# Substitutions in a minibinder against a MurNAc-LAA domain-containing protein

Target, a MurNAc-LAA domain-containing protein from Bacillales: MTKRYVGSSGHGLKIRGAKHFIDEVDEARKVTNEVHRILTTQYEGAGIVFHDNTSTTQNQNLQTIVNYHNKQQRDLDWSIHFNAASVIDGPRGVEVLYYDAKDLATKVSAAIAKASGLKDRGAKQRAELYFLRNTNKPAILLEICFVDSKADVELYHKNFNAICSAIATSLAAYLGYTKNHTEQTMKPKEEPQVTNTLTSTAKQDLKDLLKETKKRGILKIDHSDRVDCMSGSDALGLLISVVKRTL

Starting minibinder, 69 residues: MSKNKKELTEEEYQKIFEENKNIKFDSSDGKIDKFLMEKDGKLYLIIVEFDVDGSTDTEGAKFELIQLT

A model of the two together, with the target as the first chain:
Amino acid sequence: MTKRYVGSSGHGLKIRGAKHFIDEVDEARKVTNEVHRILTTQYEGAGIVFHDNTSTTQNQNLQTIVNYHNKQQRDLDWSIHFNAASVIDGPRGVEVLYYDAKDLATKVSAAIAKASGLKDRGAKQRAELYFLRNTNKPAILLEICFVDSKADVELYHKNFNAICSAIATSLAAYLGYTKNHTEQTMKPKEEPQVTNTLTSTAKQDLKDLLKETKKRGILKIDHSDRVDCMSGSDALGLLISVVKRTL
Amino acid sequence: MSKNKKELTEEEYQKIFEENKNIKFDSSDGKIDKFLMEKDGKLYLIIVEFDVDGSTDTEGAKFELIQLT
């Protein structure tokens, strides 16, 4: 009765994918694992994920991934990839590739774009892709963004959690998963008002500053990891402390 | 010579896969994908060269159809 998924990351540990500002294999594994975590902890999801750590050729990798998926009891296959083209500063966007699952691919692509500001390149039928052609259940292959677009990579890093949540929400809707009533048994994170209004450049400058203040002993703790989720008041308070102590 | 080899547009490439179910994956090296197709008793090689290694973006790709038999 409960529908199942199998998800996987593209390429493998010993047979890499695209790389420029980010490494496709590393990032695909992060996205795959976080989507899986959301589906199994925040939803009533049932599934498994796979990362190929053994293949040493592209042909072995393609076959290993598809064989893994086809052996599992499941109702949906999904694969996380990142795209590549020529190196540019400007945006390129997200797309979701499909063989038969056009509706799902369209919704997932739009959801990622909405969550992140990535350009929505939409759903594209790619009947020739090994994963899509050779899995025996409905399947989608997500191209989250371009590893060699600076704008794409900035949006991806900034919105990582929102992207993974958007994917998980879309997959949960497709599979008929309900959100867990056990939200109360998950310890609530103290989320301050989640954002400040700092630009990406200002956030990075603040992170660099906070790392240096720890290194110099001006602050006792390196607060740089909190910059993305601290309030504007917290950020201002830290800056006031830094200025006061450096006078 | 050149008549057994045809450069395809992206539309022609996609249409081949939409219309032919007997195309099999041959190989990939991460930049060049190769497929074998049997049609009307003849064998063809389809070659896709992507713009960069690890890409699936067909907007920058080159597509060829080669008649083998």

The binder's first helix lay against target E128, its second strand against target Q58, N59, L62 and Y130, and its 50–57 loop against target A84, R121, R126 and E143. All structures and changes in binding described here were computed, and none was measured. Each variant was compared with its parent, the best design up to that point.

## 1. F50Y

The binder bearing F50Y was predicted to far outperform the parent. In the loop, phenylalanine had only grazed target R126, whereas tyrosine hydrogen-bonded to it, and binder T56 gained a backbone hydrogen bond to target N83. The added hydroxyl probably helped seat the loop. F50Y was carried forward.

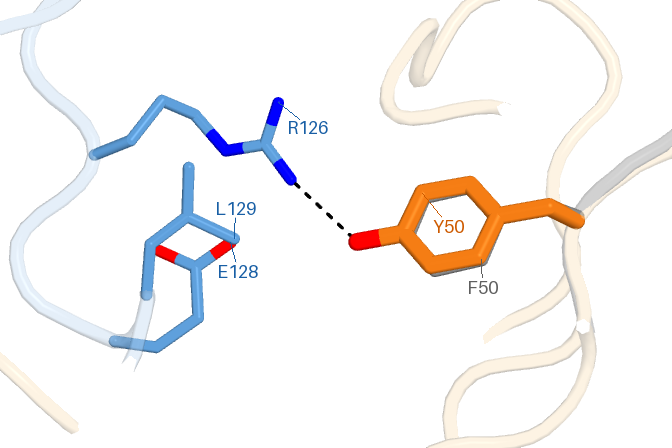
F50Y with target R126, E128 and L129; the old side chain is gray, the new one orange and target residues blue. In every panel, a dashed line is a polar contact in that particular model; the description keeps to bonds found in a majority of the models.

## 2. Q14G, F17I, F25L, Y50L

With Q14G, F17I, F25L and Y50L in place, predicted binding fell far below the parent's. No reliable pose emerged. Binder F17 had rested on target E128, and binder F25 on target N59, L62 and Y130. Losing these rings and the Y50 hydroxyl may each have contributed.

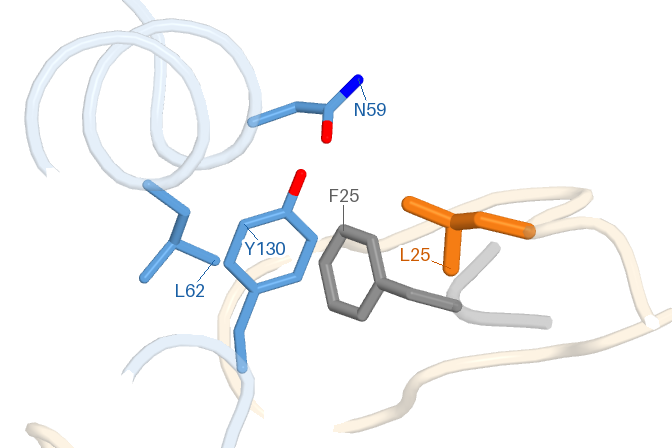
F25L with target N59, L62 and Y130.

## 3. F25Y, Y50R, D53T, S55M

In the F25Y, Y50R, D53T and S55M variant, computed binding diminished sharply, and the binder could not be placed with confidence. Arginine may have been repelled by target R126, and methionine lacked the hydroxyl with which serine could bond to the target A84 backbone. Neither effect was isolated.

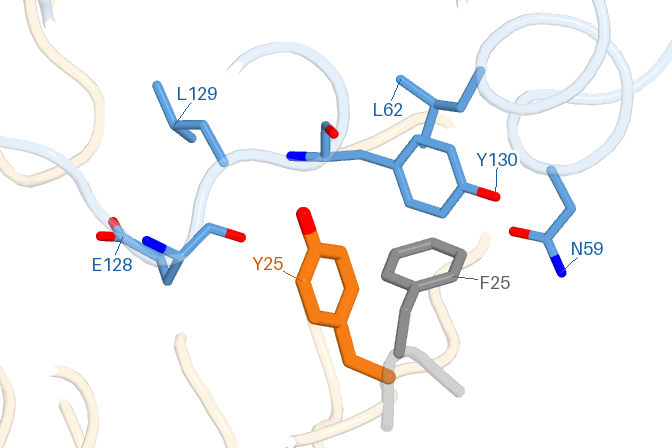
F25Y laid onto the parent's pose, with target N59, L62 and Y130.

## 4. Y13L, N20Y, I23E, S28Q

Versus the parent, the combination of Y13L, N20Y, I23E and S28Q was predicted to bind far worse. Binder Y13, N20 and S28 had hydrogen-bonded to target E128, R133 and N59, respectively. Without a dependable pose, the contacts could not identify the cause.

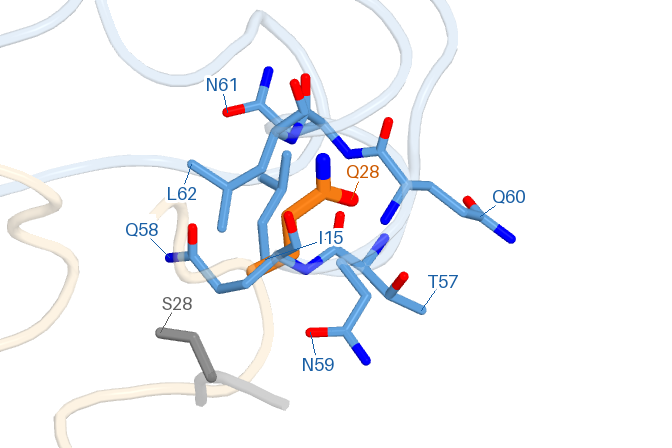
S28Q laid onto the parent's pose, with target Q58, N59 and L62.

## 5. D57P

Following D57P, the modelled complex showed severely impaired binding and no well-defined pose. Aspartate had formed a salt bridge with target R121, made a backbone hydrogen bond to target N83 and leaned on target F146. Proline lacks both the charge and the backbone NH, and may also have distorted the loop.

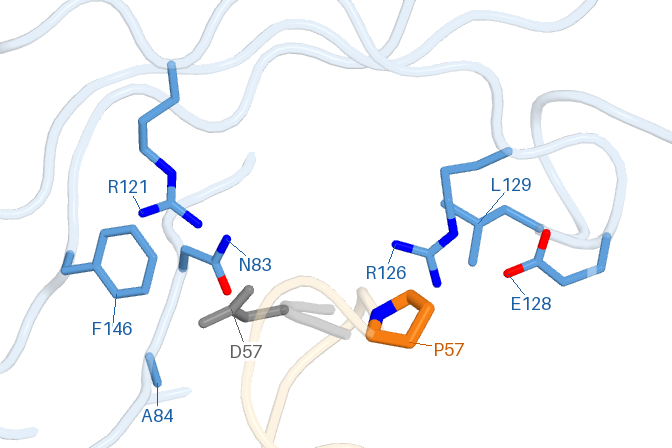
D57P laid onto the parent's pose, with target N83, R121 and F146.

## 6. Y13L

Y13L alone greatly improved predicted affinity. Leucine gave up tyrosine's hydrogen bond to target E128 but stayed in contact with it. Neighboring binder Q14 now met target R126 and hydrogen-bonded to target E128 and the A127 backbone, suggesting that the smaller residue let the helix settle. Y13L was carried forward; its companions in variant 4 had masked its benefit.

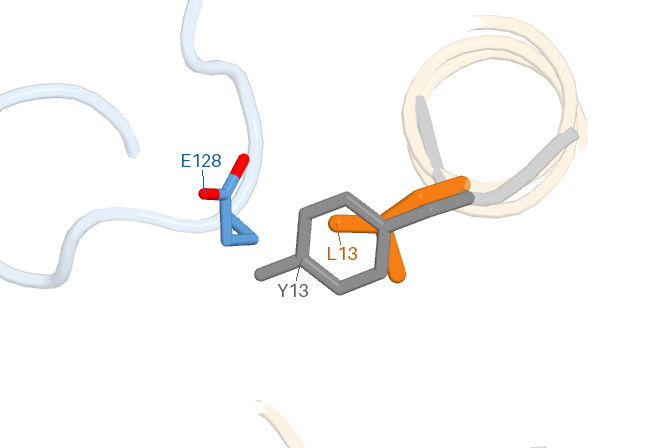
Y13L with target E128, the old binder laid onto the new pose.

## 7. D26I

The binder bearing D26I performed much like the parent in the predictions. Both residues at this strand position only brushed target N59, which may explain why removing the charge mattered little. The parent was retained.

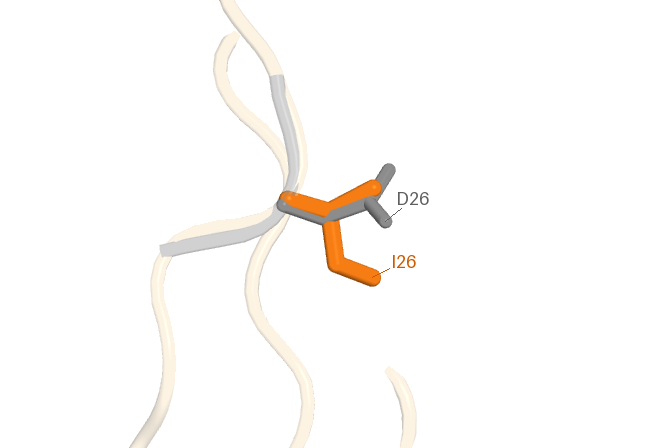
D26I, with no target residue close enough to be drawn.

## 8. Q14L

With Q14L in place, the modelled binder appeared to match the parent. Glutamine's hydrogen bonds and its contact with target R126 gave way to leucine packing against target Q125 and A127. The new packing plausibly offset the loss, but Q14 was kept.

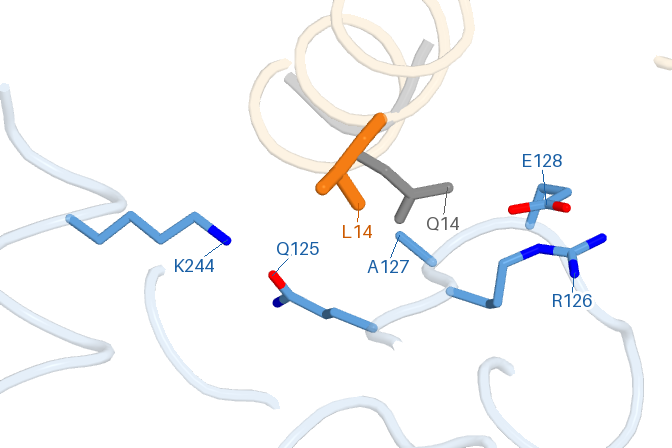
Q14L with target Q125, R126, A127 and E128.

## 9. F17K, K21Y, F25T, G54L

In the F17K, K21Y, F25T and G54L variant, expected binding was greatly diminished, and the pose was uncertain. Binder K21 and G54 had made only marginal contact, while F17 had covered target A127, E128 and R133. Removing that ring and F25's was a plausible cause, though not an isolated one.

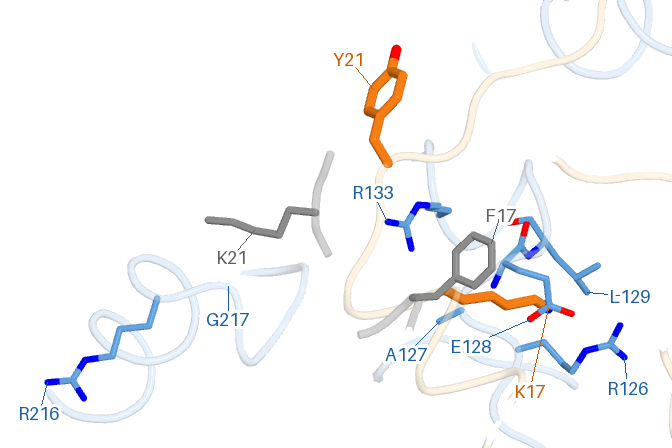
F17K and K21Y laid onto the parent's pose, with target A127, E128, R133 and G217.

## 10. E18L, D26I, S28Q, D51A

Versus the parent, the variant with E18L, D26I, S28Q and D51A was predicted to bind better. Helix position 18 traded a hydrogen bond to target Q125 for packing against target Y99, Q125 and A127, whose ring and aliphatic carbons suit leucine. Binder Q28 hydrogen-bonded to target Q58 and lay against it and L62. Binder I26 and G30 gained backbone hydrogen bonds to target N59 and Q58, respectively, while binder A51 hardly reached target A85. The gain could not be assigned to one substitution, and all four were carried forward.

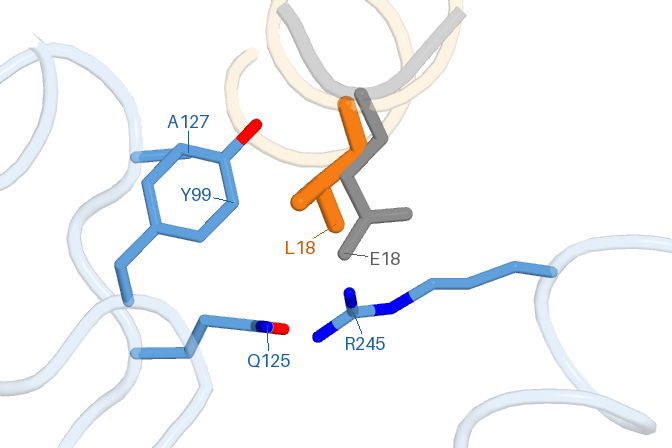
E18L with target Y99, Q125 and A127.

## 11. V52L

Following V52L, the complex showed essentially unchanged computed binding. Both side chains sat against target A84 and A85, so valine apparently sufficed for this small nonpolar patch and was kept.

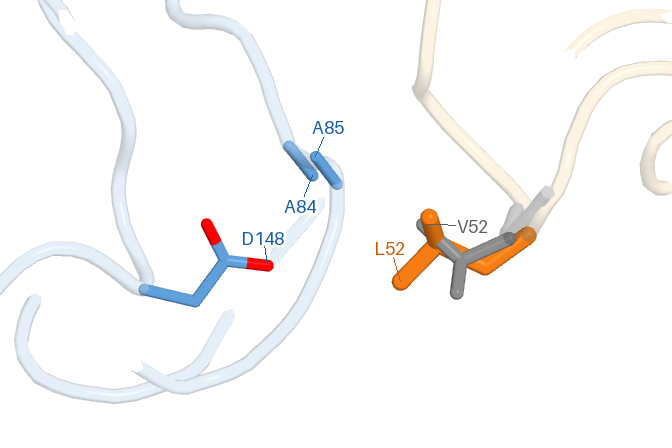
V52L with target A84, A85 and D148.

## 12. Q28G

Q28G weakened predicted affinity. Glycine kept the backbone hydrogen bond to target N59 but lost the contacts with target Q58 and L62. The binder's loop contacts also shifted: Y50 lost its bond to target R126, and D57 approached the like-charged target E95. The penalty may therefore have been partly indirect.

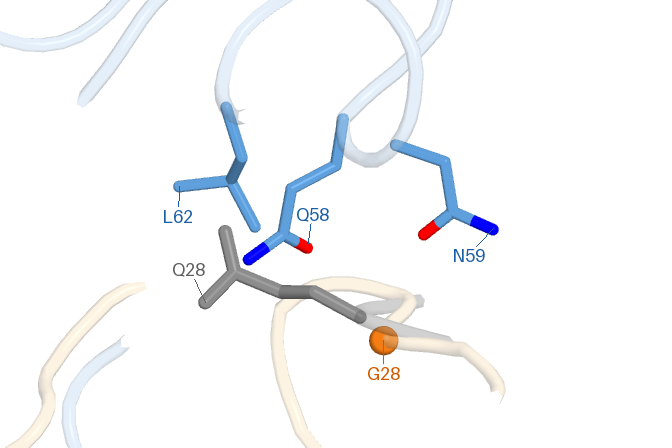
Q28G with target Q58, N59 and L62.

## 13. S27F

The binder bearing S27F was predicted to perform like the parent. The ring, like serine, scarcely met target N59, suggesting that it found no surface to cover. Binder F25 lost its contact with target N59 at no evident cost. The parent was retained.

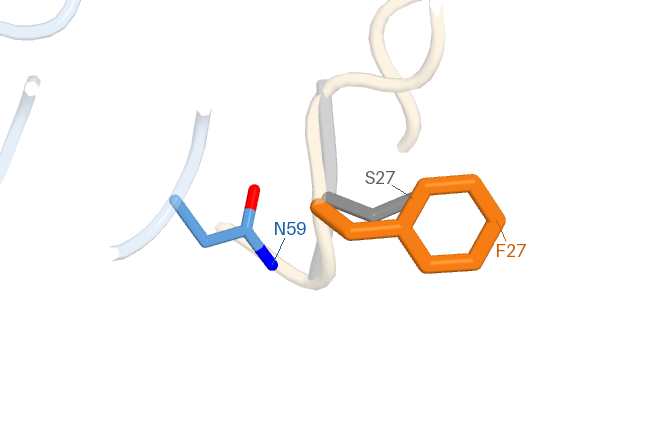
S27F with target N59.

## 14. Q14L, Q28S, D53E, G54F

With Q14L, Q28S, D53E and G54F in place, computed binding roughly matched the parent's. Binder F54 reached target H11, G17, A18 and Q58, where glycine had offered little, and binder L14 lay along target Q125–A127. Binder E53 stayed peripheral. Losing both glutamines' side-chain hydrogen bonds may have cancelled the added packing, and none of the substitutions was kept.

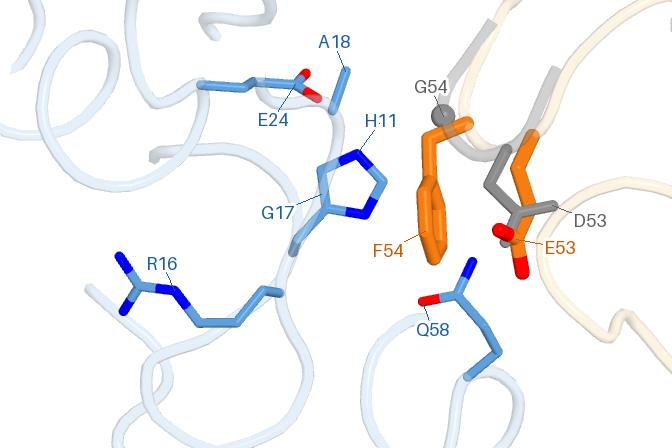
G54F and D53E with target H11, G17, A18 and Q58.

## 15. L13G, F17I, A51G, D57E

In the L13G, F17I, A51G and D57E variant, predicted binding diminished steeply. The binder's helix lost much of its hold: G13 made no steady contact, I17 kept only target E128, and Q14 lost its hydrogen bonds. Binder position 51 remained marginal. Binder E57 preserved the salt bridge to target R121 but came near target E95, so repulsion may have added to the loss.

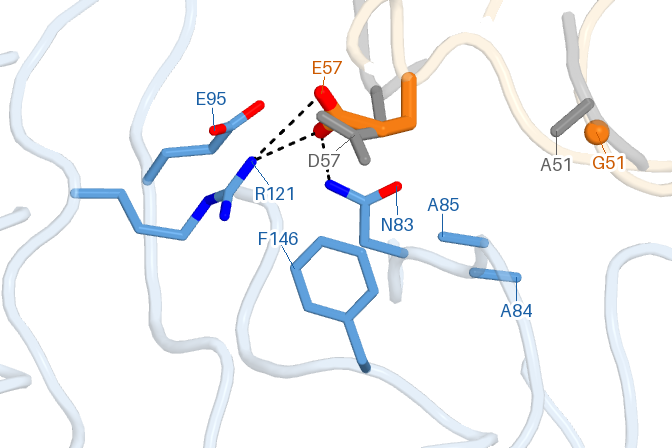
D57E and A51G with target N83, A85, E95 and R121.

## 16. F17Q, D53V, T56Y, D57K

Versus the parent, the variant with F17Q, D53V, T56Y and D57K was expected to bind worse. Binder Q17 still met target A127 and E128 and hydrogen-bonded to target R133, while binder V53 made no lasting contact. Binder Y56 exchanged hydrogen bonds to target N83 and E143 for packing against target L129 and L141, and D57K removed the salt bridge to target R121. These polar losses may have outweighed the packing.

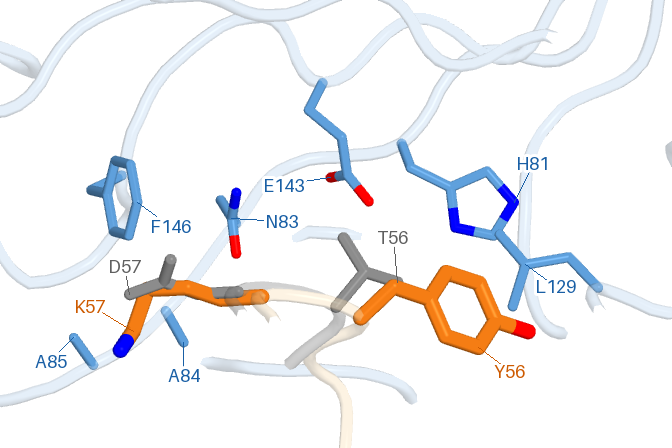
T56Y and D57K with target N83, L129, E143 and F146.

## 17. D29S

Following D29S, modelled binding was about the same. Both residues only skimmed target Q58, so the charge seemed dispensable. The parent was retained.

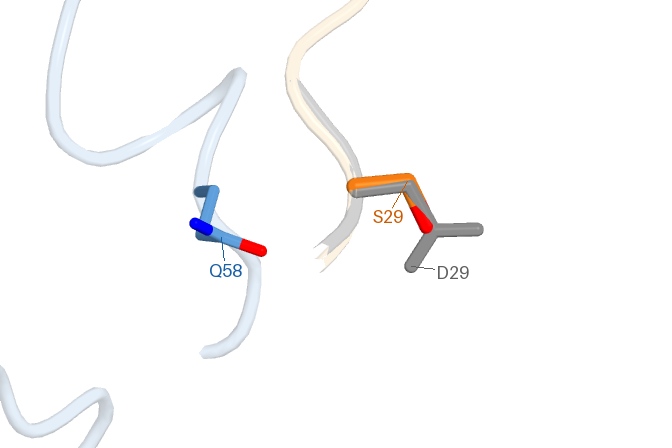
D29S with target Q58.

## 18. F17Q, I23D, Q28H, Y50K

Together, F17Q, I23D, Q28H and Y50K greatly weakened predicted affinity, leaving no trustworthy pose. Lysine replaced a hydrogen-bond partner of target R126 with a like charge, which may have been costly, but the well-packed binder F17 and Q28 were lost at the same time.

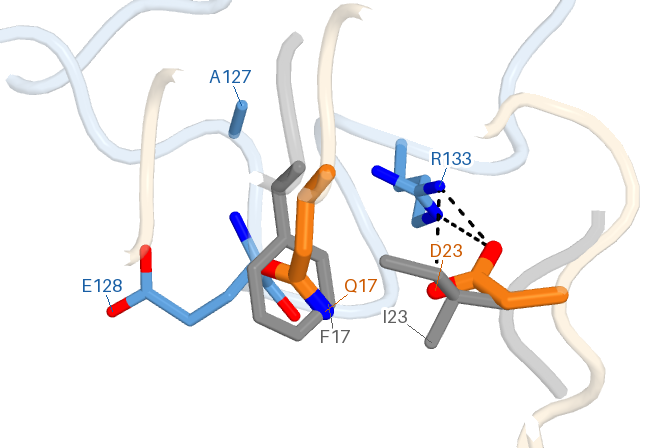
F17Q and I23D with target A127, E128 and R133.

## Final design and target preferences

Variant 10 ranked best, carrying Y13L, E18L, D26I, S28Q, F50Y and D51A. It was predicted to bind far better than the starting design, with a confidently modelled interface.

Final sequence: MSKNKKELTEEELQKIFLENKNIKFISQDGKIDKFLMEKDGKLYLIIVEYAVDGSTDTEGAKFELIQLT

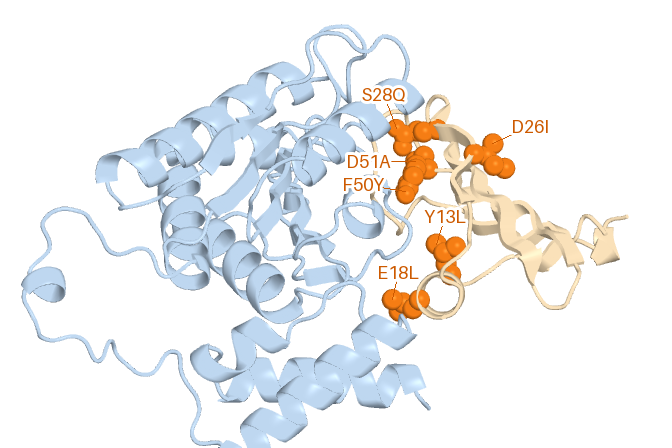
The final complex, with the target pale blue, the binder pale orange and side chains that differ from the start as orange spheres.

In the binder's loop, the predictions favored specific polar groups: Y50 for target R126, small hydroxyl-bearing S55 and T56 for target A84, N83 and E143, and acidic D57 for target R121. Valine or leucine at 52 covered target A84 and A85.

On the binder's helix, they favored nonpolar L13, F17 and L18 around target Y99, A127 and E128, with glutamine or leucine at 14. On its strand, they favored F25 against target L62 and Y130, backbone hydrogen bonds to target N59, and Q28 reaching target Q58, although serine was tolerated there alongside other changes. Single substitutions at binder positions 26, 27 and 29 made little difference.

The predictions disfavored proline at binder position 57 and glycine at 28. Replacing F17 or F25, or placing a positive charge at 50 or 57, also accompanied poorer predicted binding, though these changes were tested only in combination with others.